CutA is a divalent-cation tolerance protein from Escherichia coli. Its sequence is: MLDEKSSNTASVVVLCTAPDEATAQDLAAKVLAEKLAACATLIPGATSLYYWEGKLEQEYEVQMILKTTVSHQQALLECLKSHHPYQTPELLVLPVTHGDTDYLSWLNASLR

The site spans a loop and helix from Pro19 to Lys30, strands bearing Tyr50, Trp52, Glu57 and Glu59, and a helix end and loop from Lys81 to Glu90.

The starting design is a 79-residue minibinder: SEQEREKRAAREAMRALEAAYRRLRSLARTERKKRLIDDIFLATYESFERAVGSARPFKVEWFERVYRRAVAAFEEVLQ

Backbone model:
């Protein structure tokens, strides 16, 4: 049923944060329209804590979760980076080790 | 430095936004259109203030892009 060769090595999740919902929606719409991602989930209400120049900063952000494949990931990252307001945005790729076969088939078919 | 260029770009975009806002708002003939232009201006201005107050560095070209989008939205209200 589950083929380790086909489904699990092809899909990735990309994490990206945006400064507000409007920016997140704009980025998501662009990458979906270009079929670089099959799905973008936007989670408002994130609080980001980090040190910057010795000070603990707190920012309210939107967490983006995008689904794509290994073959599309470079183009997705480039599109997100070029349109992102931050000079150095969060862009992290996480491999999907296992997933539902029907869902992964849909994901692949959405990226043509 | 990049931070100084970013802050300069923000100030220029905010000044340009204020000038465009005043000019285009004066062309609105109804209170509804004036309110719509006010809402666009306030949301855009707040976005610039958030960027200036953020520790995260913003791209210089983002300020101009957002400014142009706001002006286009003002003009659409007037049509």
């Amino acid at each position: 049923m589950l083929d380790e060769k086909s489904s699990n090595t092809a899909s990735v999740v990309v994490l990206c944060t945006a400064p507000d919902e409007a920016t997140a929606q704009d980025l998501a719409a662009k990458v979906l329209a270009e079929k670089l991602a099959a799905c973008a989930t936007l989670i408002p209400g994130a609080t980001s804590l980090y040190y910057w120049e010795g000070k603990l900063e707190q920012e309210y952000e939107v967490q983006m979760i995008l689904k794509t494949t290994v073959s599309h990931q470079q183009a997705l990252l480039e599109c997100l980076k070029s349109h992102h307001p931050y000079q150095t945005p969060e862009l992290l790729v996480l491999p999907v080790t296992h997933g539902d076969t029907d869902y992964l088939s849909w994901l692949n078919a959405s990226l043509r | 430095s990049e931070q100084e260029r970013e802050k300069r770009a923000a100030r220029e975009a905010m000044r340009a936004l204020e000038a465009a806002y005043r000019r285009l708002r004066s062309l609105a003939r109804t209170e509804r259109k004036k309110r719509l232009i006010d809402d666009i201006f306030l949301a855009t201005y707040e976005s610039f203030e958030r960027a200036v107050g953020s520790a995260r560095p913003f791209k210089v070209e983002w300020f101009e892009r957002v400014y142009r989008r706001a002006v286009a939205a003002f003009e659409e209200v007037l049509q």

All structures and effects on binding described here are predicted by computation, not measured. Each mutant is compared with its parent, the best design up to that point. Mutated residues belong to the binder, and their contact partners to CutA.

The first mutant has threonine in place of Arg50, which forms a salt bridge from the binder's second helix to CutA's Asp20. It ranks slightly better and becomes the parent. Threonine gives up the bridge and rests against Pro19, suggesting that compact packing serves at least as well here as a charge pair.

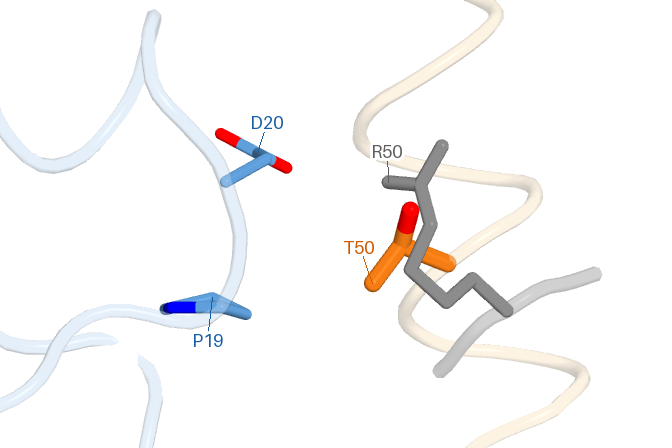
Threonine (new, orange) in place of Arg50 (old, gray), with the target's Pro19 and Asp20 in blue. Each close-up shows one of several predicted models, with close polar atoms joined by dashes; the discussion ignores those that don't recur across predictions.

Glycine goes in place of Ala55, a loop residue that touches CutA's Glu57 and hydrogen-bonds through its backbone to Trp52 and Glu59. The mutation is predicted to be harmless, but is not kept. Only the Glu59 bond survives, so the other two contacts appear dispensable.

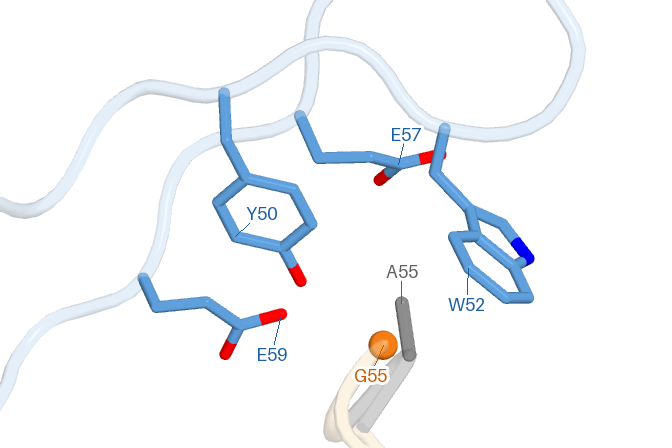
Glycine in place of Ala55, with the target's Tyr50, Trp52, Glu57 and Glu59.

A double mutant has methionine in place of Ser47, which hydrogen-bonds to CutA's Asp20, and glutamate in place of Arg69, which pairs with Asp26 from the third helix. It ranks about level, and the parent stays. Methionine lies against Ala22 and Thr23, while glutamate bridges to Lys30 but sits near the like-charged Asp26. Gains and losses may cancel.

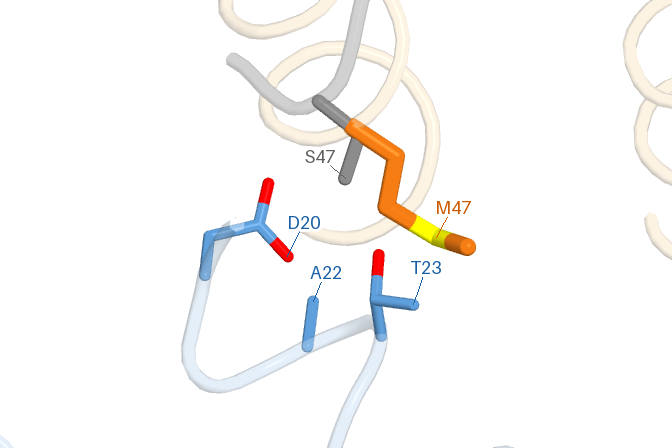
Methionine in place of Ser47, with the target's Asp20, Ala22 and Thr23.

With serine in place of Thr50, which rests on CutA's Pro19, the design is predicted to bind more weakly. Serine finds no lasting partner, and the binder's Ser47 loses its bond to Asp20. Threonine's extra methyl group probably supplies useful packing.

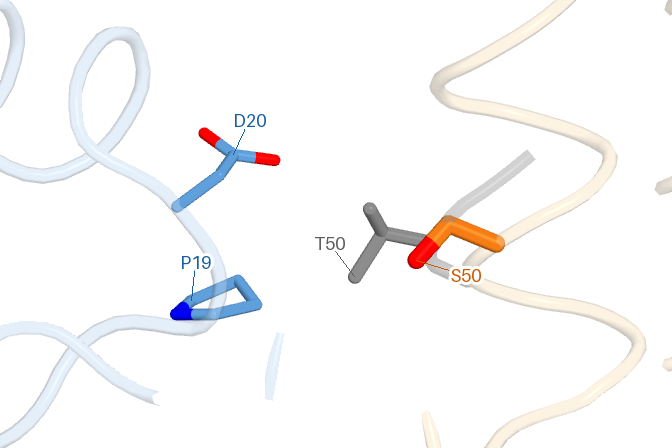
Serine in place of Thr50, with the target's Pro19 and Asp20.

Tryptophan in place of Ala55 enlarges the residue that meets CutA's Trp52, Glu57 and Glu59. The modelled interaction gets weaker. Tryptophan adds a hydrogen bond to Glu57 but loses the backbone bond to Trp52. Since glycine loses that same bond without penalty, bulk is the likelier cause.

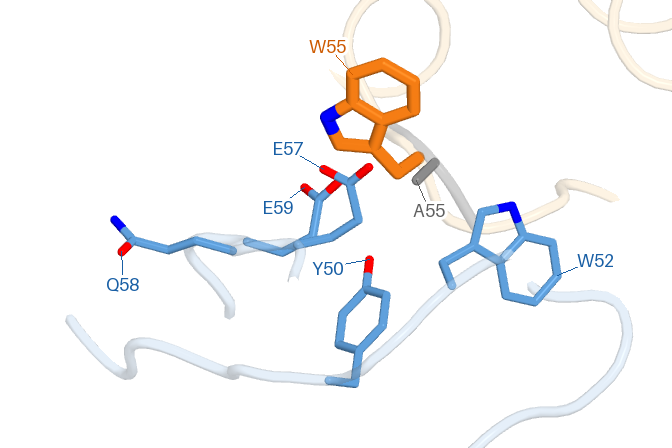
Tryptophan in place of Ala55, with the target's Tyr50, Trp52 and Glu57 to Glu59.

Glutamine in place of Ser47 comes with glutamate in place of Arg69, changing the partners of CutA's Asp20 and Asp26. Predicted binding is about the same, and neither mutation is kept. Glutamine only grazes the target and glutamate makes no stable contact, which suggests that the two original polar links are not essential.

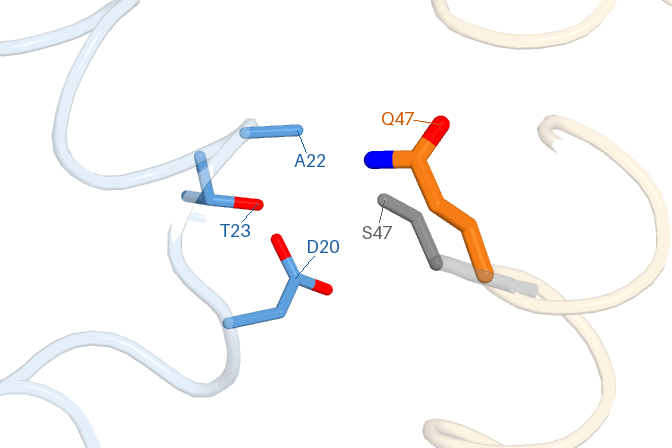
Glutamine in place of Ser47, with the target's Asp20, Ala22 and Thr23.

Histidine goes in place of Gly53, which ends the second helix and brushes CutA's Glu59. The ranking hardly moves, so glycine stays. The ring has no persistent contact with the target and seems to lie outside the interface.

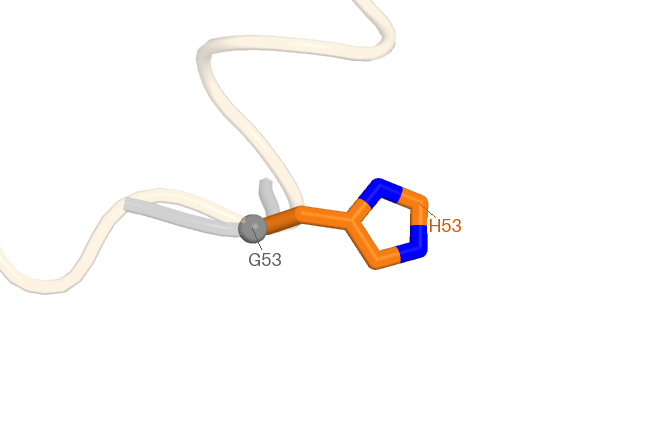
Histidine in place of Gly53, with no target residue near enough to draw.

Tryptophan in place of Phe58 alters a loop residue that lies against CutA's Pro19, Pro85 and Tyr86 and bonds through its backbone to Gln87. This mutant is predicted to bind more tightly and becomes the parent. The partners are unchanged and do not explain the gain, though the larger ring may cover them more fully.

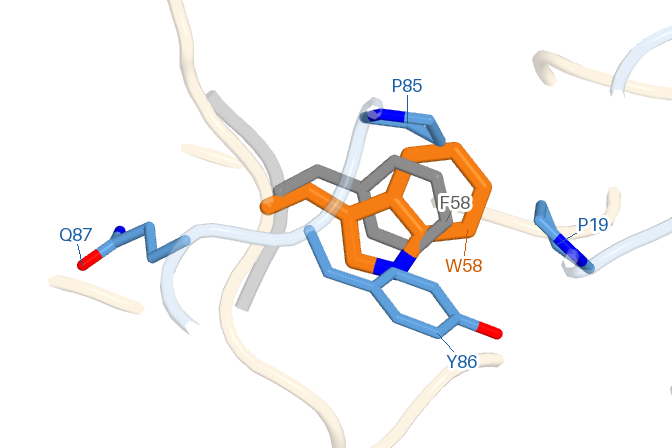
Tryptophan in place of Phe58, with the target's Pro19, Pro85, Tyr86 and Gln87.

A triple mutant has methionine in place of Ser47, serine in place of Thr50 and proline in place of Ala55. In the parent, the first bonds to CutA's Asp20, the second skims Pro19 and Asp20, and the third meets the strands. The combination ranks worse. All three new residues make contacts, but the binder's Ser54 and Arg56 lose their links to Glu59 and Glu61, and its Glu46 approaches the like-charged Asp20. No one mutation can be blamed, although Ser50 is also unfavorable alone.

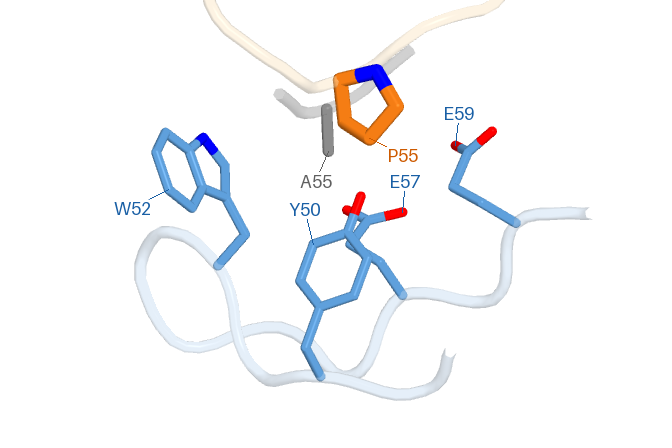
Proline in place of Ala55, with the target's Tyr50, Trp52, Glu57 and Glu59.

Valine goes in place of Ala51, a second-helix residue with no regular partner. The mutant is more likely to bind, by the model, and is carried forward. Valine reaches CutA's Pro19 and Pro85, which the binder's Trp58 relinquishes, and the binder's Ser54 now meets Tyr86. A branched nonpolar side chain plausibly suits the two proline rings.

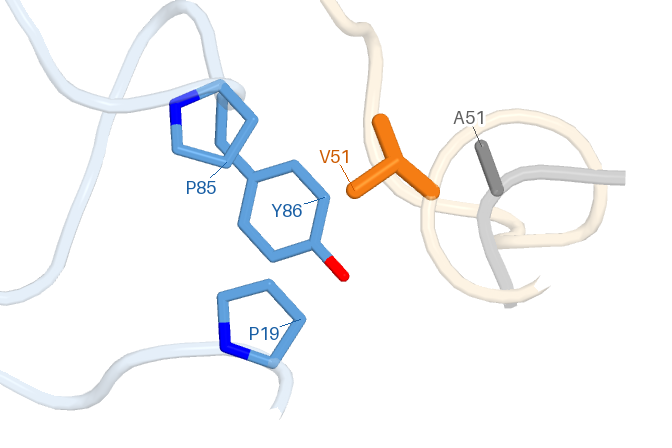
Valine in place of Ala51, with the target's Pro19, Pro85 and Tyr86.

Methionine in place of Ala43 accompanies isoleucine in place of Lys59. Ala43 has no stable contact, whereas Lys59 hydrogen-bonds to CutA's backbone at Lys81, His84 and Pro85 and lies along Pro85 to Gln87. The mutant ranks far worse, and the model cannot place it reliably on the target. Isoleucine lacks the amino group that can cap carbonyls at a helix end, a likely cause, though the methionine may contribute.

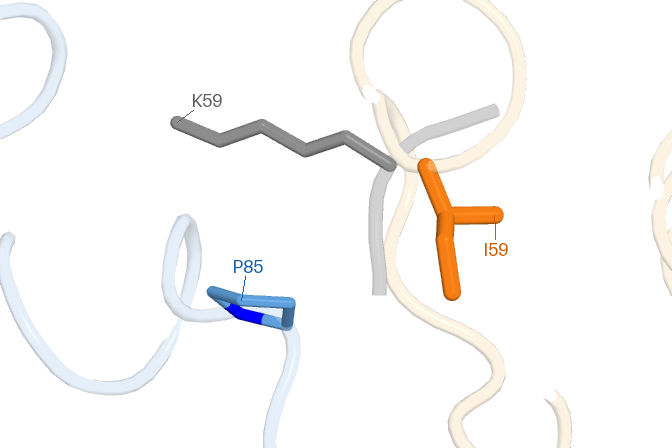
Isoleucine in place of Lys59, with the target's Pro85 and the old binder laid onto the new pose.

Alanine in place of Pro57, which touches CutA's Trp52 and Gln87, is paired with phenylalanine in place of Trp62, which rests on Pro85. The modelled interaction gets much weaker. The Gln87 and Pro85 contacts persist, but alanine does not reach Trp52. Losing proline's packing and stiffness may add to the cost of a smaller ring at 62.

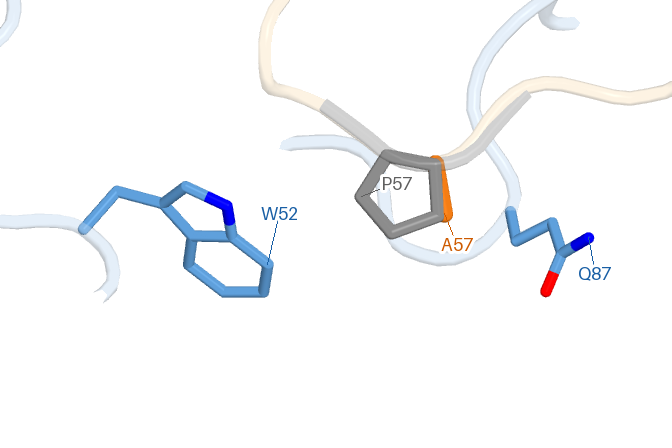
Alanine in place of Pro57, with the target's Trp52 and Gln87.

Another mutant has histidine in place of Ser47, valine in place of Pro57 and valine in place of Arg65. The old residues meet, respectively, CutA's Asp20, its Trp52 and Gln87, and its backbone at Ser82 and His83. The set is predicted to be very harmful. Histidine scarcely reaches Asp20, Val57 misses Trp52, Val65 has no steady partner, and the binder's Thr50 and Val51 leave the target's prolines. Both mutants lacking Pro57 fare badly, which implicates it without isolating it.

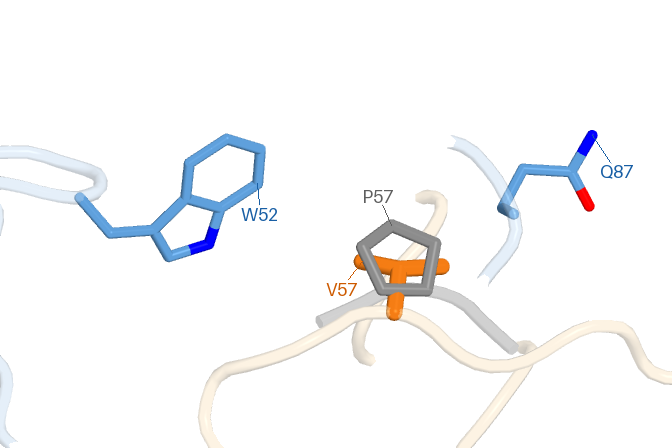
Valine in place of Pro57, with the target's Trp52 and Gln87.

Asparagine in place of Glu46 and lysine in place of Ser47 change two neighbors of CutA's Asp20, the first grazing it and the second bonded to it. By the model, this mutant is less likely to bind. Lysine touches Ala22 and bridges to Asp26, so its contacts do not explain the decline. It may compete with the binder's Arg69 for that aspartate.

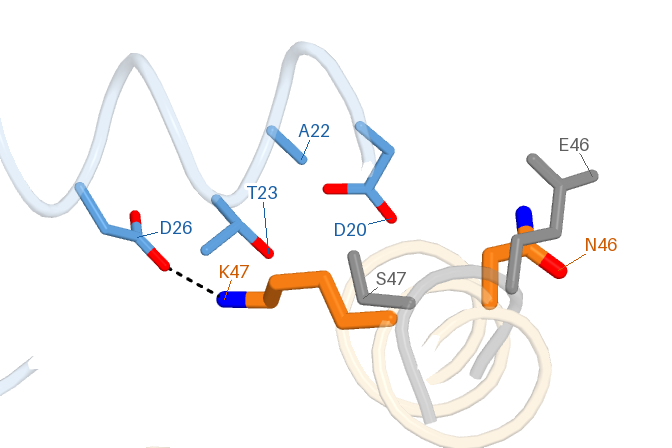
Lysine in place of Ser47 and asparagine in place of Glu46, with the target's Asp20, Ala22, Thr23 and Asp26.

At the same two positions, serine in place of Glu46 and arginine in place of Ser47 join glutamate in place of Arg69, the partner of CutA's Asp26. The modelled interaction gets stronger, and all three are kept. Arginine lies on Ala22, hydrogen-bonds to Thr23 and takes over the Asp26 bridge, while glutamate, though near Asp26, pairs with Lys30. The charges probably work together, since earlier mutants with Glu69 show no gain.

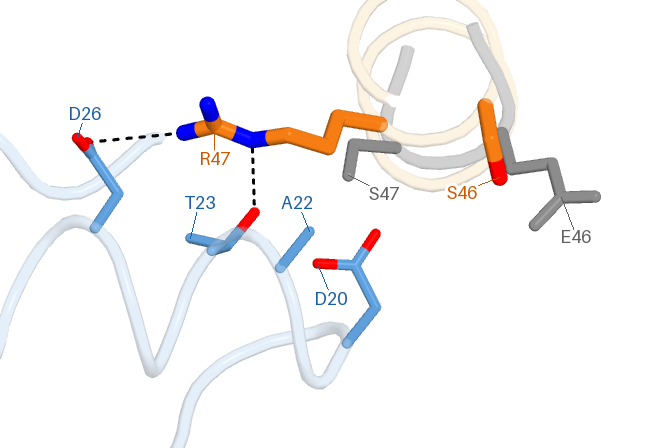
Arginine in place of Ser47 and serine in place of Glu46, with the target's Asp20, Ala22, Thr23 and Asp26.

Phenylalanine in place of Trp62 now appears alone. The parent's tryptophan covers CutA's His84 and Pro85 and hydrogen-bonds to the backbone of His83. The mutation is predicted to be harmful. Only the Pro85 contact remains, presumably because phenylalanine is smaller and has no ring NH to donate.

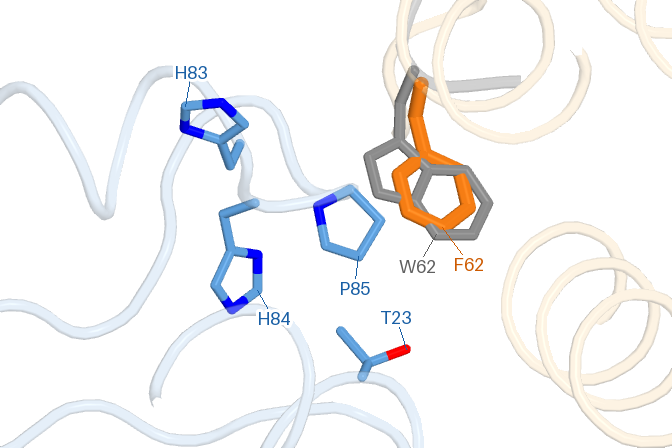
Phenylalanine in place of Trp62, with the target's Thr23, His83, His84 and Pro85.

Asparagine in place of Ala43, which lacks a partner, comes with phenylalanine in place of Trp58, now linked only through its backbone to CutA's Gln87. The mutant ranks slightly better and becomes the parent. Asparagine brushes Ala22, the Gln87 bond holds, and the binder's Val51 regains Pro19. With valine present, the larger ring may be unnecessary, though either mutation could account for the gain.

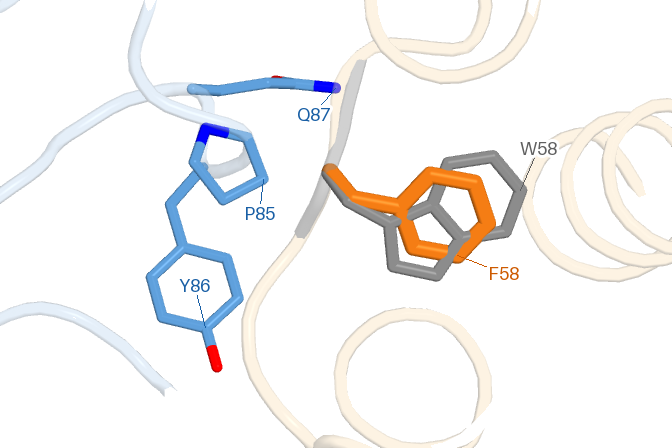
Phenylalanine in place of Trp58, with the target's Pro85, Tyr86 and Gln87.

Proline goes in place of Ala55, this time alone, opposite CutA's Trp52, Glu57 and Glu59. Predicted binding barely changes, and the parent stands. Proline keeps the Trp52 bond and, lacking a backbone NH, trades the Glu59 bond for packing, apparently an even exchange.

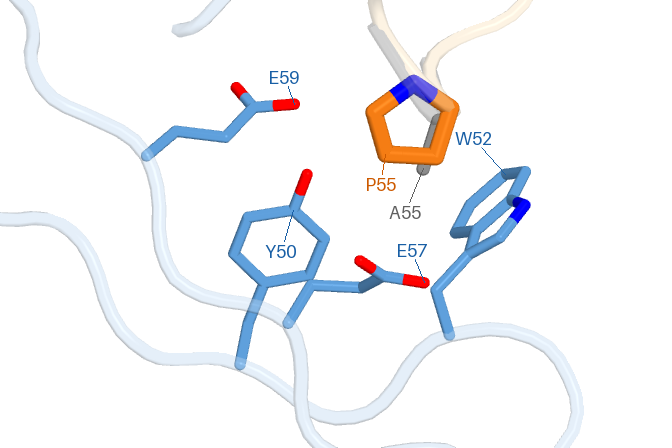
Proline in place of Ala55, with the target's Tyr50, Trp52, Glu57 and Glu59.

The best design carries Asn43, Ser46, Arg47, Thr50, Val51 and Glu69. It ranks far better than the start, and its interface is predicted with confidence: SEQEREKRAAREAMRALEAAYRRLRSLARTERKKRLIDDIFLNTYSRFETVVGSARPFKVEWFERVYREAVAAFEEVLQ

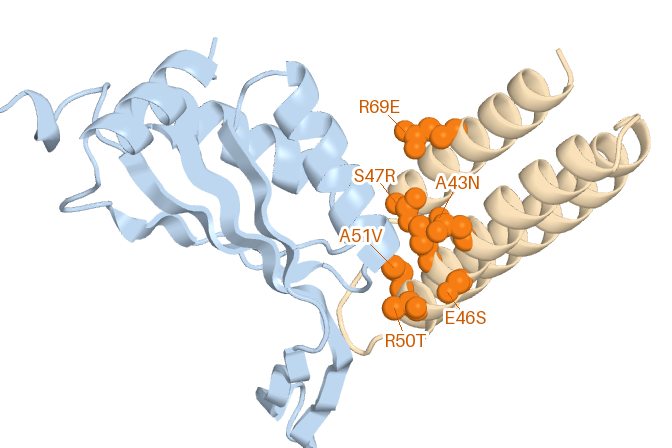
The final complex, with the target pale blue, the binder pale orange and side chains that differ from the start as orange spheres.

The predictions favor a binder loop that hydrogen-bonds to CutA's backbone at Pro85 and Gln87, with proline at binder position 57 against the target's Trp52 and lysine at 59 reaching the helix end. Replacing either is best avoided, although that evidence comes from combined mutations. Nearby, position 62 does better with tryptophan, which both packs and donates a hydrogen bond, than with phenylalanine.

Against CutA's Pro19 and Pro85, the model prefers small branched residues, threonine at 50 and valine at 51, and with these present either aromatic tried serves at 58. Opposite the target's Asp26 and Lys30, it favors arginine at 47 and glutamate at 69, in company with serine at 46. Position 55 accepts alanine, glycine or proline. The predictions discourage tryptophan there, serine at 50 and, more tentatively, two positive side chains sharing Asp26.